The target is an AtuA-like ferredoxin-fold domain-containing protein from Actinomycetota.

Target sequence: MRKPLGTIAGARSGDKGGDANLGVWVRTPEQYEWLERTLTVEKLKELLPEAAEVTRYELKNLRALNFVLHGLLGEGVASSTRFDPQAKALGEWVRSREIDIPEALL

Starting minibinder: SEEEIENEIDMLTDFAEMYKEEKNNGGDEDDEEDAEQLKKLTLEEVKNIAKYGYKEELEKILKLLQ

Predicted structure:
Amino acid sequence: MRKPLGTIAGARSGDKGGDANLGVWVRTPEQYEWLERTLTVEKLKELLPEAAEVTRYELKNLRALNFVLHGLLGEGVASSTRFDPQAKALGEWVRSREIDIPEALL
Amino acid sequence: SEEEIENEIDMLTDFAEMYKEEKNNGGDEDDEEDAEQLKKLTLEEVKNIAKYGYKEELEKILKLLQ
């Protein structure tokens, strides 16, 4: 079913120097297996077009994925001219994006 | 790998900070339930990582969960 990712997933984002990090987590192991298979780096770039160079870390024991968005913030918060210079809104924006979620996971 | 563990510690720190923010500010029952799950998972993983070192980082995480 087409639902916002945030229907089943939490997310939190922030700055890490010139990079942004984005954590995405779910509540059950079954949701995590789906999340890991579905929210690839390429899928994330579809949902978040400003993401250019991304590294994904799989944290199965936490039922979480962590993405590092390399260079998104330029030379850090102090020199950034973007709208969200600390990348605080990325998590909520990604949660708002619609994705096909199996009914069994809803 | 050392890079994966360091990234996991960053995520654990985020979970612990989110837990502390929820306890300080309060929220609805769904937010509180999520915070308690994050705390539980964080405590379990801190125990798993402790055998690799990172004492100072793990102690900071534990203080946030108090």

All structures and binding outcomes here were predicted by modeling the complex, and none was measured.

## Trial 1: E8A+D10E+E17V

On the binder's first helix, Glu8 rested against target Leu59, Asp10 formed a salt bridge with Lys16, and Glu17 grazed Arg12. With these mutations, the starting design was predicted to be roughly matched as a binder, and it remained the parent sequence. Ala8 only brushed Leu59, Val17 still grazed Arg12, and Glu10 kept the salt bridge, suggesting that either acid could reach the lysine.

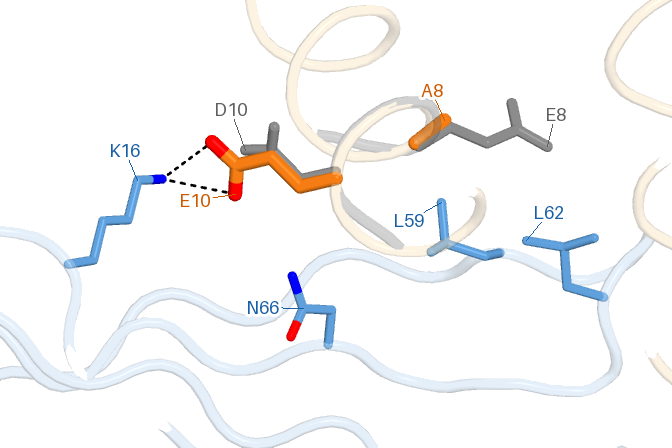
D10E and E8A near target Lys16, Leu59, Leu62 and Asn66, with old side chains gray, new ones orange and target residues blue. Each close-up shows one of several predicted models, with close polar atoms joined by dashes; the text goes by what most predictions agree on, which may be fewer bonds.

## Trial 2: D14S+E22L+D34E

Binder Asp14 lay against target Arg12, Glu22 had no lasting contact, and Asp34, on the second helix, paired with Arg27. Modeled binding improved, and this became the parent sequence.

Ser14 stayed against Arg12, and Leu22 remained uninvolved. Glu34 kept the salt bridge and added a hydrogen bond to target Trp25, perhaps through its longer reach. Binder Glu8 also traded Leu59 for a hydrogen bond to Asn61. No single mutation could be credited.

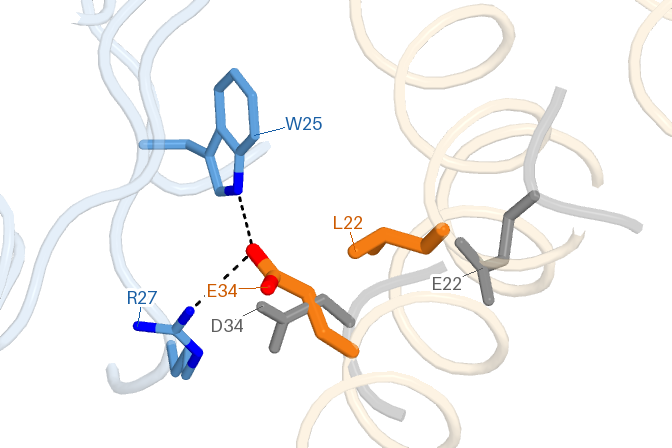
D34E and E22L with target Trp25 and Arg27.

## Trial 3: D10E+L12I

Binder Asp10 now only skimmed target Lys16 and Asn66, while Leu12 leaned on Leu62. The predicted outcome was essentially no change, so the parent sequence stayed. Ile12 preserved the hydrophobic contact. Glu10 bridged to Lys16, touched Asn21 and hydrogen-bonded to Asn66, but these exposed polar contacts may have been worth little more than the water they displaced.

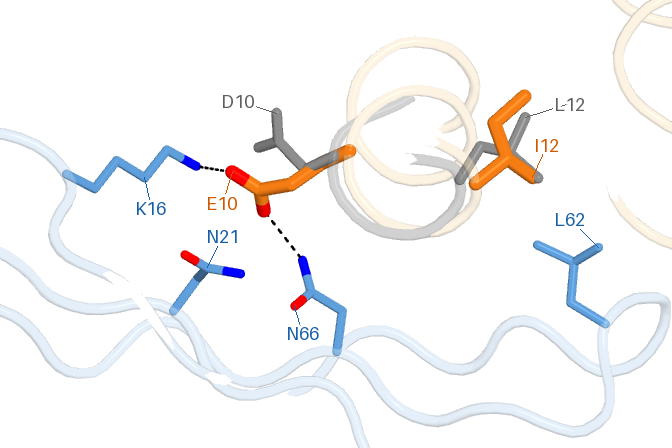
D10E and L12I with target Lys16, Asn21, Leu62 and Asn66.

## Trial 4: E8A+M11V

Binder Glu8 hydrogen-bonded to target Asn61 and touched Leu62, while Met11 stretched across Gly23, Trp25, Leu59, Leu62 and Ala64. Scoring suggested better binding, and both mutations were carried forward.

Ala8 made only glancing contacts, and Val11 sat against Leu59, Leu62 and Asn66. Binder Asp10 gained a hydrogen bond to Asn66, while Glu34 lost its bond to Trp25. Smaller side chains may have let the helix settle more comfortably.

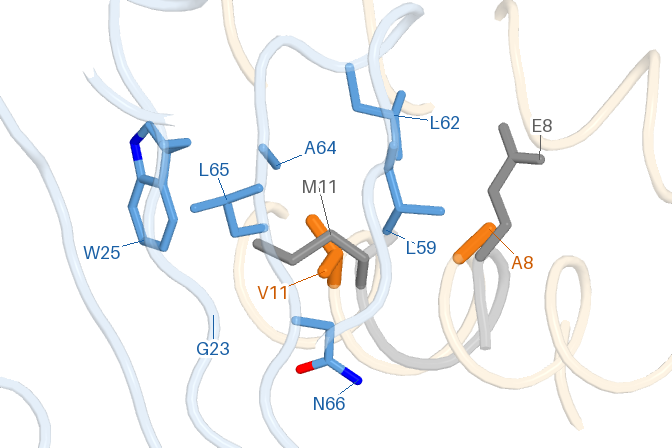
M11V and E8A with target Gly23, Trp25, Leu59, Leu62, Ala64, Leu65 and Asn66.

## Trial 5: F15L+E45K

Binder Phe15 spanned target Trp25 and Leu62, and Glu45 hydrogen-bonded to Asn61 beside Leu62. Relative to the parent sequence, the pair made a far poorer predicted binder and was dropped.

Leu15 reached only Trp25, Lys45 bonded to the Asn61 backbone, and binder Asp10 lost its bond to Asn66. Reversing a charge near target Arg63 was a plausible cause, though the mutations were not tested separately.

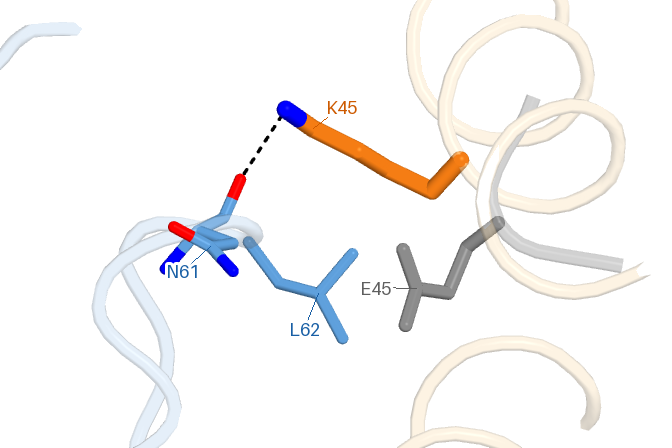
E45K with target Asn61 and Leu62.

## Trial 6: L12K+E45R

Binder Leu12 and Glu45 both touched target Leu62, with Glu45 also bonding to Asn61. The parent sequence was predicted to be the better binder by a wide margin, and it stayed. The variant could not be placed reliably, leaving its contacts unknown. Added positive charge probably suited neither the hydrophobic Leu62 nor its neighbor Arg63.

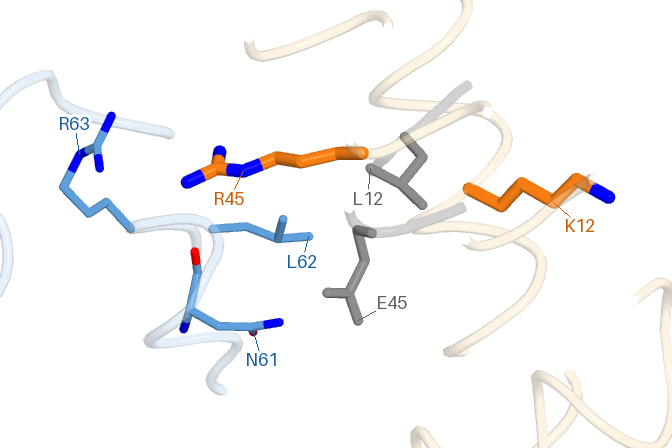
E45R and L12K laid onto the parent's pose, with target Asn61, Leu62 and Arg63.

## Trial 7: A8F+E21S

Binder Ala8 brushed target Leu59 and Leu62, and Glu21 formed a salt bridge with Arg12. Modeled binding was badly compromised, and the mutations were discarded.

Phe8 contacted Leu59, Asn61 and Leu62, but Ser21 lost hold of the target, and the hydrogen bonds from binder Asp10 and Glu45 disappeared. The ring may have crowded the interface, or the missing salt bridge may have mattered more.

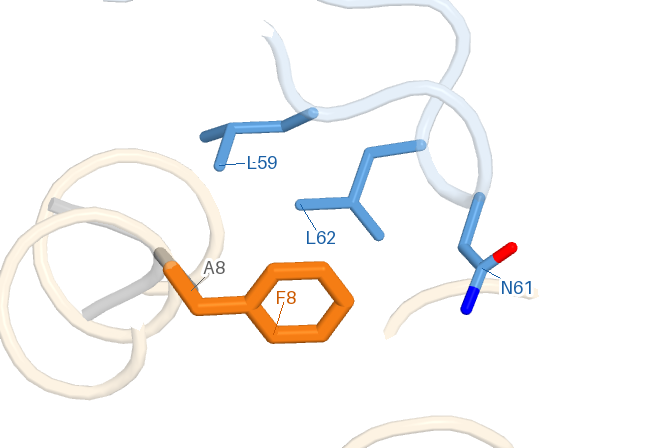
A8F with target Leu59, Asn61 and Leu62.

## Trial 8: N7D+M18N+L38V

Binder Asn7 rested on target Tyr57 and hydrogen-bonded to Asn66, while Met18 and Leu38 covered Trp25 from different helices. The computed outcome was a steep decline, so the parent sequence stood. No dependable binding position emerged. Shorter side chains at 18 and 38 likely uncovered the tryptophan, and Asp7 lacked asparagine's ability to donate a side-chain hydrogen bond.

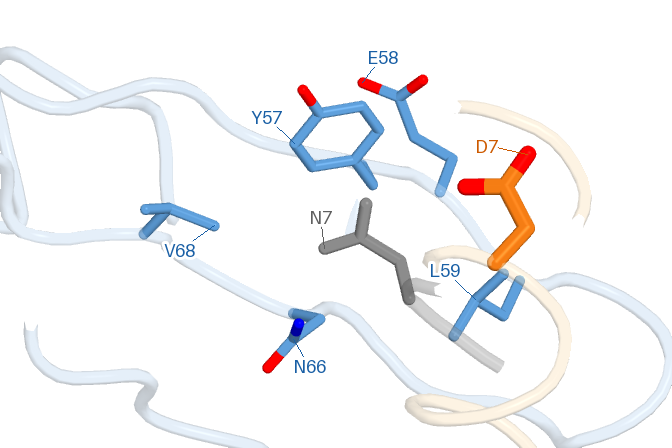
N7D laid onto the parent's pose, with target Tyr57, Glu58, Leu59, Asn66 and Val68.

## Trial 9: D10L+F15V

Binder Asp10 paired with target Lys16, touched Asn21 and bonded to Asn66, while Phe15 spanned Trp25 and Leu62. Scoring suggested much poorer binding, and neither mutation was kept.

Leu10 still touched Lys16 and Asn21 but could make neither polar bond. Val15 reached only Trp25, and binder Glu45 lost its bond to Asn61. The variant seemingly sacrificed both charge pairing and hydrophobic coverage.

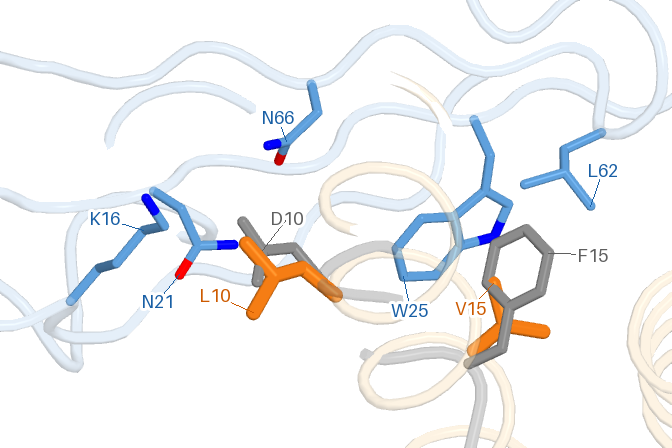
D10L and F15V with target Lys16, Asn21, Trp25, Leu62 and Asn66.

## Trial 10: L12M+E34Q

Binder Leu12 leaned on target Leu62, and Glu34 formed a salt bridge with Arg27. These mutations made a better predicted binder, which became the parent sequence.

Met12 kept the Leu62 contact, and Gln34 lay against Arg27. Binder Asp30 and Glu33 now formed salt bridges with that arginine, and Gln37 bonded to its backbone, although Asp10 lost its bond to Asn66. Neutralizing position 34 may have freed Arg27 for other partners, but methionine could also have helped.

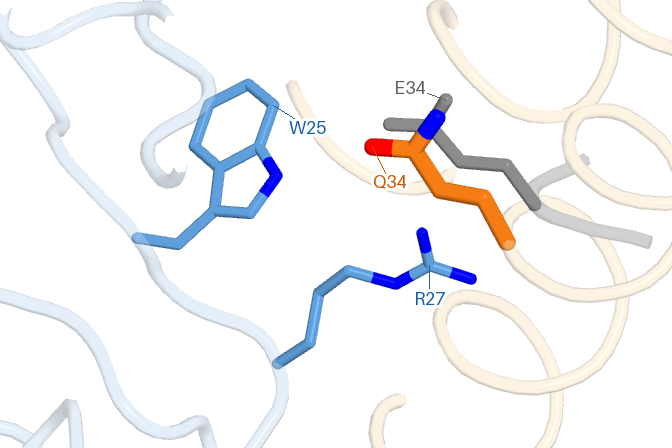
E34Q with target Trp25 and Arg27.

## Trial 11: F15L+T42V

Binder Phe15 contacted target Trp25 and Leu62, while Thr42 grazed Leu62. The variant was predicted to roughly match the parent sequence, which was retained.

Leu15 reached both target residues this time, and Val42 still grazed Leu62. Binder Glu33, Gln37 and Leu41 lost contacts at little apparent cost. Leucine thus seemed acceptable at 15, pointing toward E45K as the likelier problem in trial 5.

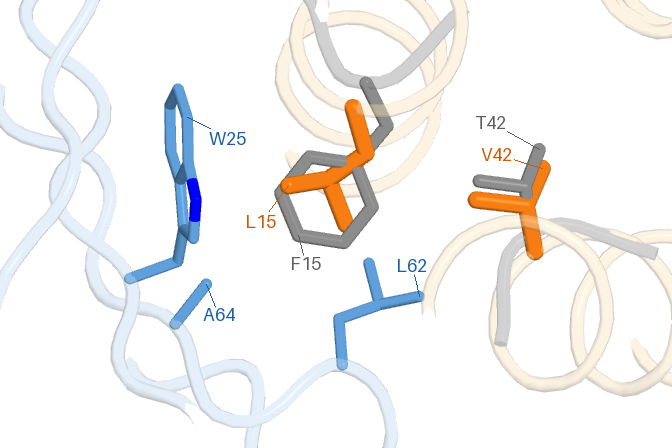
F15L and T42V with target Trp25, Leu62 and Ala64.

## Trial 12: N7I+D10E+E45H

Binder Asn7 rested on target Tyr57 and bonded to Asn66, Asp10 paired with Lys16, and Glu45 bonded to Asn61. Predicted binding suffered heavily, and the parent sequence stayed.

Glu10 kept its salt bridge, while Ile7 and His45 touched their partners without hydrogen-bonding. New contacts appeared elsewhere, but binder Glu33 lost its bridge to Arg27. Since D10E had been tolerated before, positions 7 and 45 were the stronger suspects.

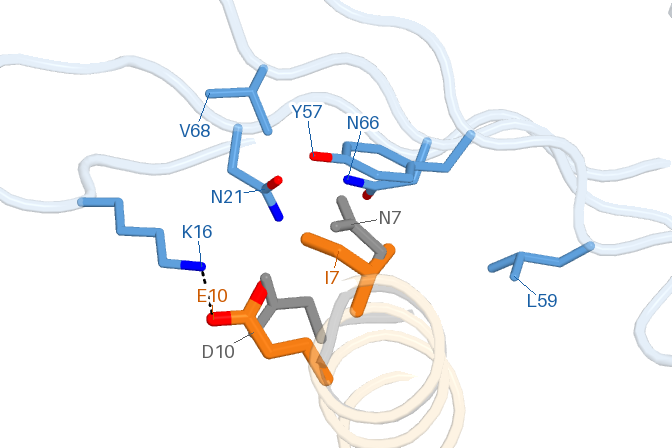
N7I and D10E with target Lys16, Asn21, Tyr57, Leu59, Asn66 and Val68.

## Trial 13: M12H+M18K+E21D

Binder Met12 touched target Leu62, Met18 covered Trp25, and Glu21 paired with Arg12. The modeled result was a large decline, and the mutations were set aside. The variant's placement was too uncertain to show contacts. Two hydrophobic side chains had turned polar, and Lys18 may also have been repelled by target Arg12.

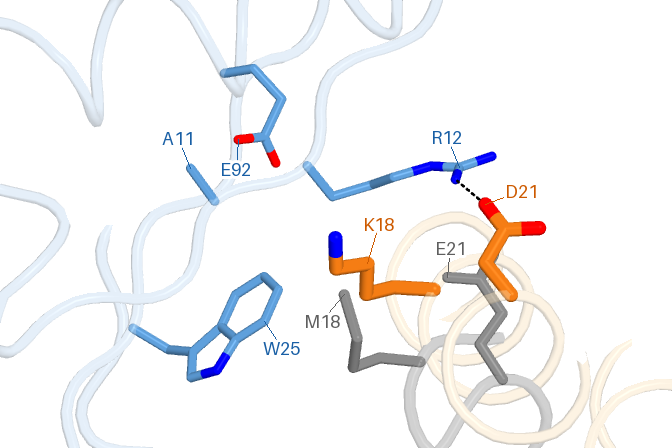
M18K and E21D with target Ala11, Arg12, Trp25 and Glu92.

## Trial 14: F15Y+L41V+E45V

Binder Phe15, Leu41 and Glu45 surrounded target Leu62 and also contacted Trp25, Arg63 and Asn61, respectively. Scoring suggested far weaker binding, leaving the parent sequence in place. No trustworthy arrangement was found. Tyrosine may have pushed a hydroxyl into a hydrophobic patch, while the valines gave up reach and, at 45, hydrogen bonding.

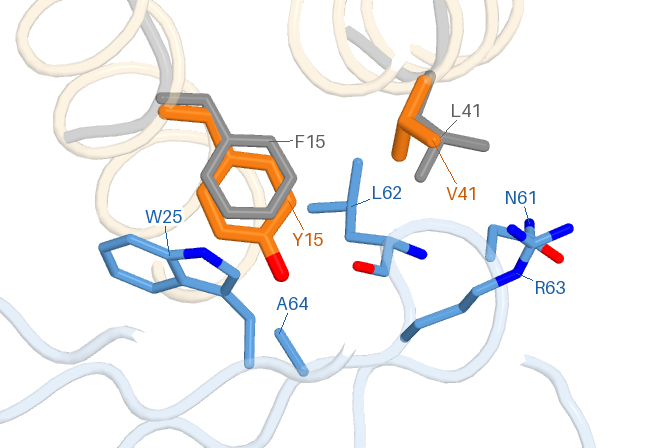
F15Y and L41V laid onto the parent's pose, with target Trp25, Asn61, Leu62, Arg63 and Ala64.

## Trial 15: E3G+N7Y+F15R

Binder Glu3 and Asn7 lay against target Tyr57, Asn7 also bonded to Asn66, and Phe15 spanned Trp25 and Leu62. The mutations made a much poorer predicted binder and were rejected. The model could not settle on a complex. Arginine put charge into the hydrophobic patch, tyrosine may have been too bulky, and glycine tends to loosen helices.

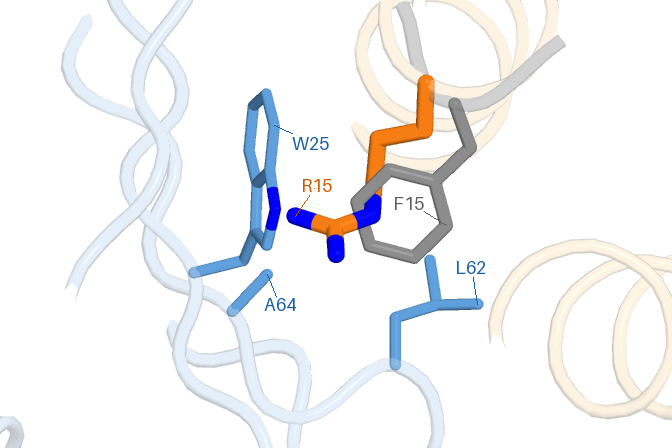
F15R laid onto the parent's pose, with target Trp25, Leu62 and Ala64.

## Trial 16: I5V+E21D+T42V

Binder Ile5 had no lasting target contact, Glu21 paired with Arg12, and Thr42 grazed Leu62. The parent sequence was predicted to bind far better, and it stayed.

None of the new residues held a steady contact, and binder Asp30 and Glu33 lost their bridges to Arg27. With T42V tolerated earlier, the likeliest explanation was that Asp21 fell short of Arg12, though I5V could have disturbed the binder itself.

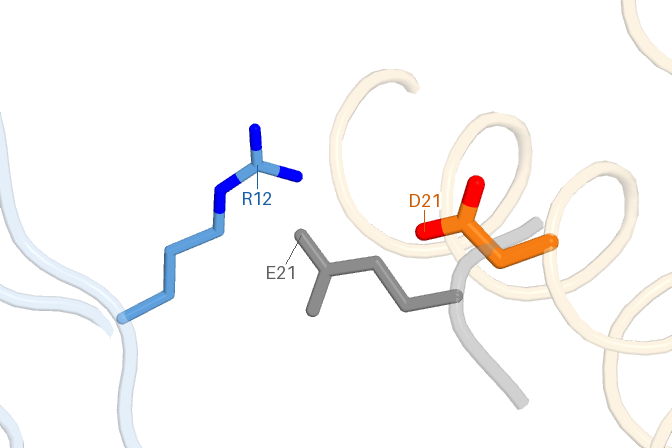
E21D with target Arg12.

## What the target wants

The best design came from trial 10. It carried E8A+M11V+L12M+D14S+E22L+D34Q and was predicted to bind far better than the start, with a confidently modeled interface.

Final sequence: SEEEIENAIDVMTSFAEMYKELKNNGGDEDDEEQAEQLKKLTLEEVKNIAKYGYKEELEKILKLLQ

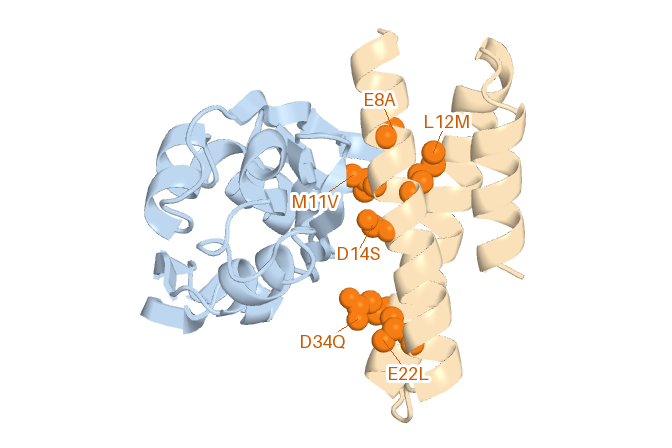
The final complex, with the target pale blue, the binder pale orange and side chains that differ from the start as orange spheres.

The predictions favored hydrophobic coverage of target Trp25, Leu59 and Leu62. On the binder, that meant valine at 11, methionine or a similar residue at 12, phenylalanine or leucine at 15, and Met18, Leu38 and Leu41, with a small alanine at 8.

Around this patch, they favored acids facing the target's positive charges: aspartate or glutamate at 10 for Lys16, Glu21 for Arg12, and Asp30 and Glu33 beside a neutral Gln34 for Arg27. Binder Asn7 and Glu45 supplied hydrogen bonds to target Asn66 and Asn61.

Every variant that replaced Asn7, Glu21 or Glu45 was predicted to bind far worse, as was each that put a positive charge at 12, 15 or 18 or shortened Leu38 or Leu41. Those mutations always came with others, so the individual causes remain inferred, but they are the changes the predictions suggest avoiding.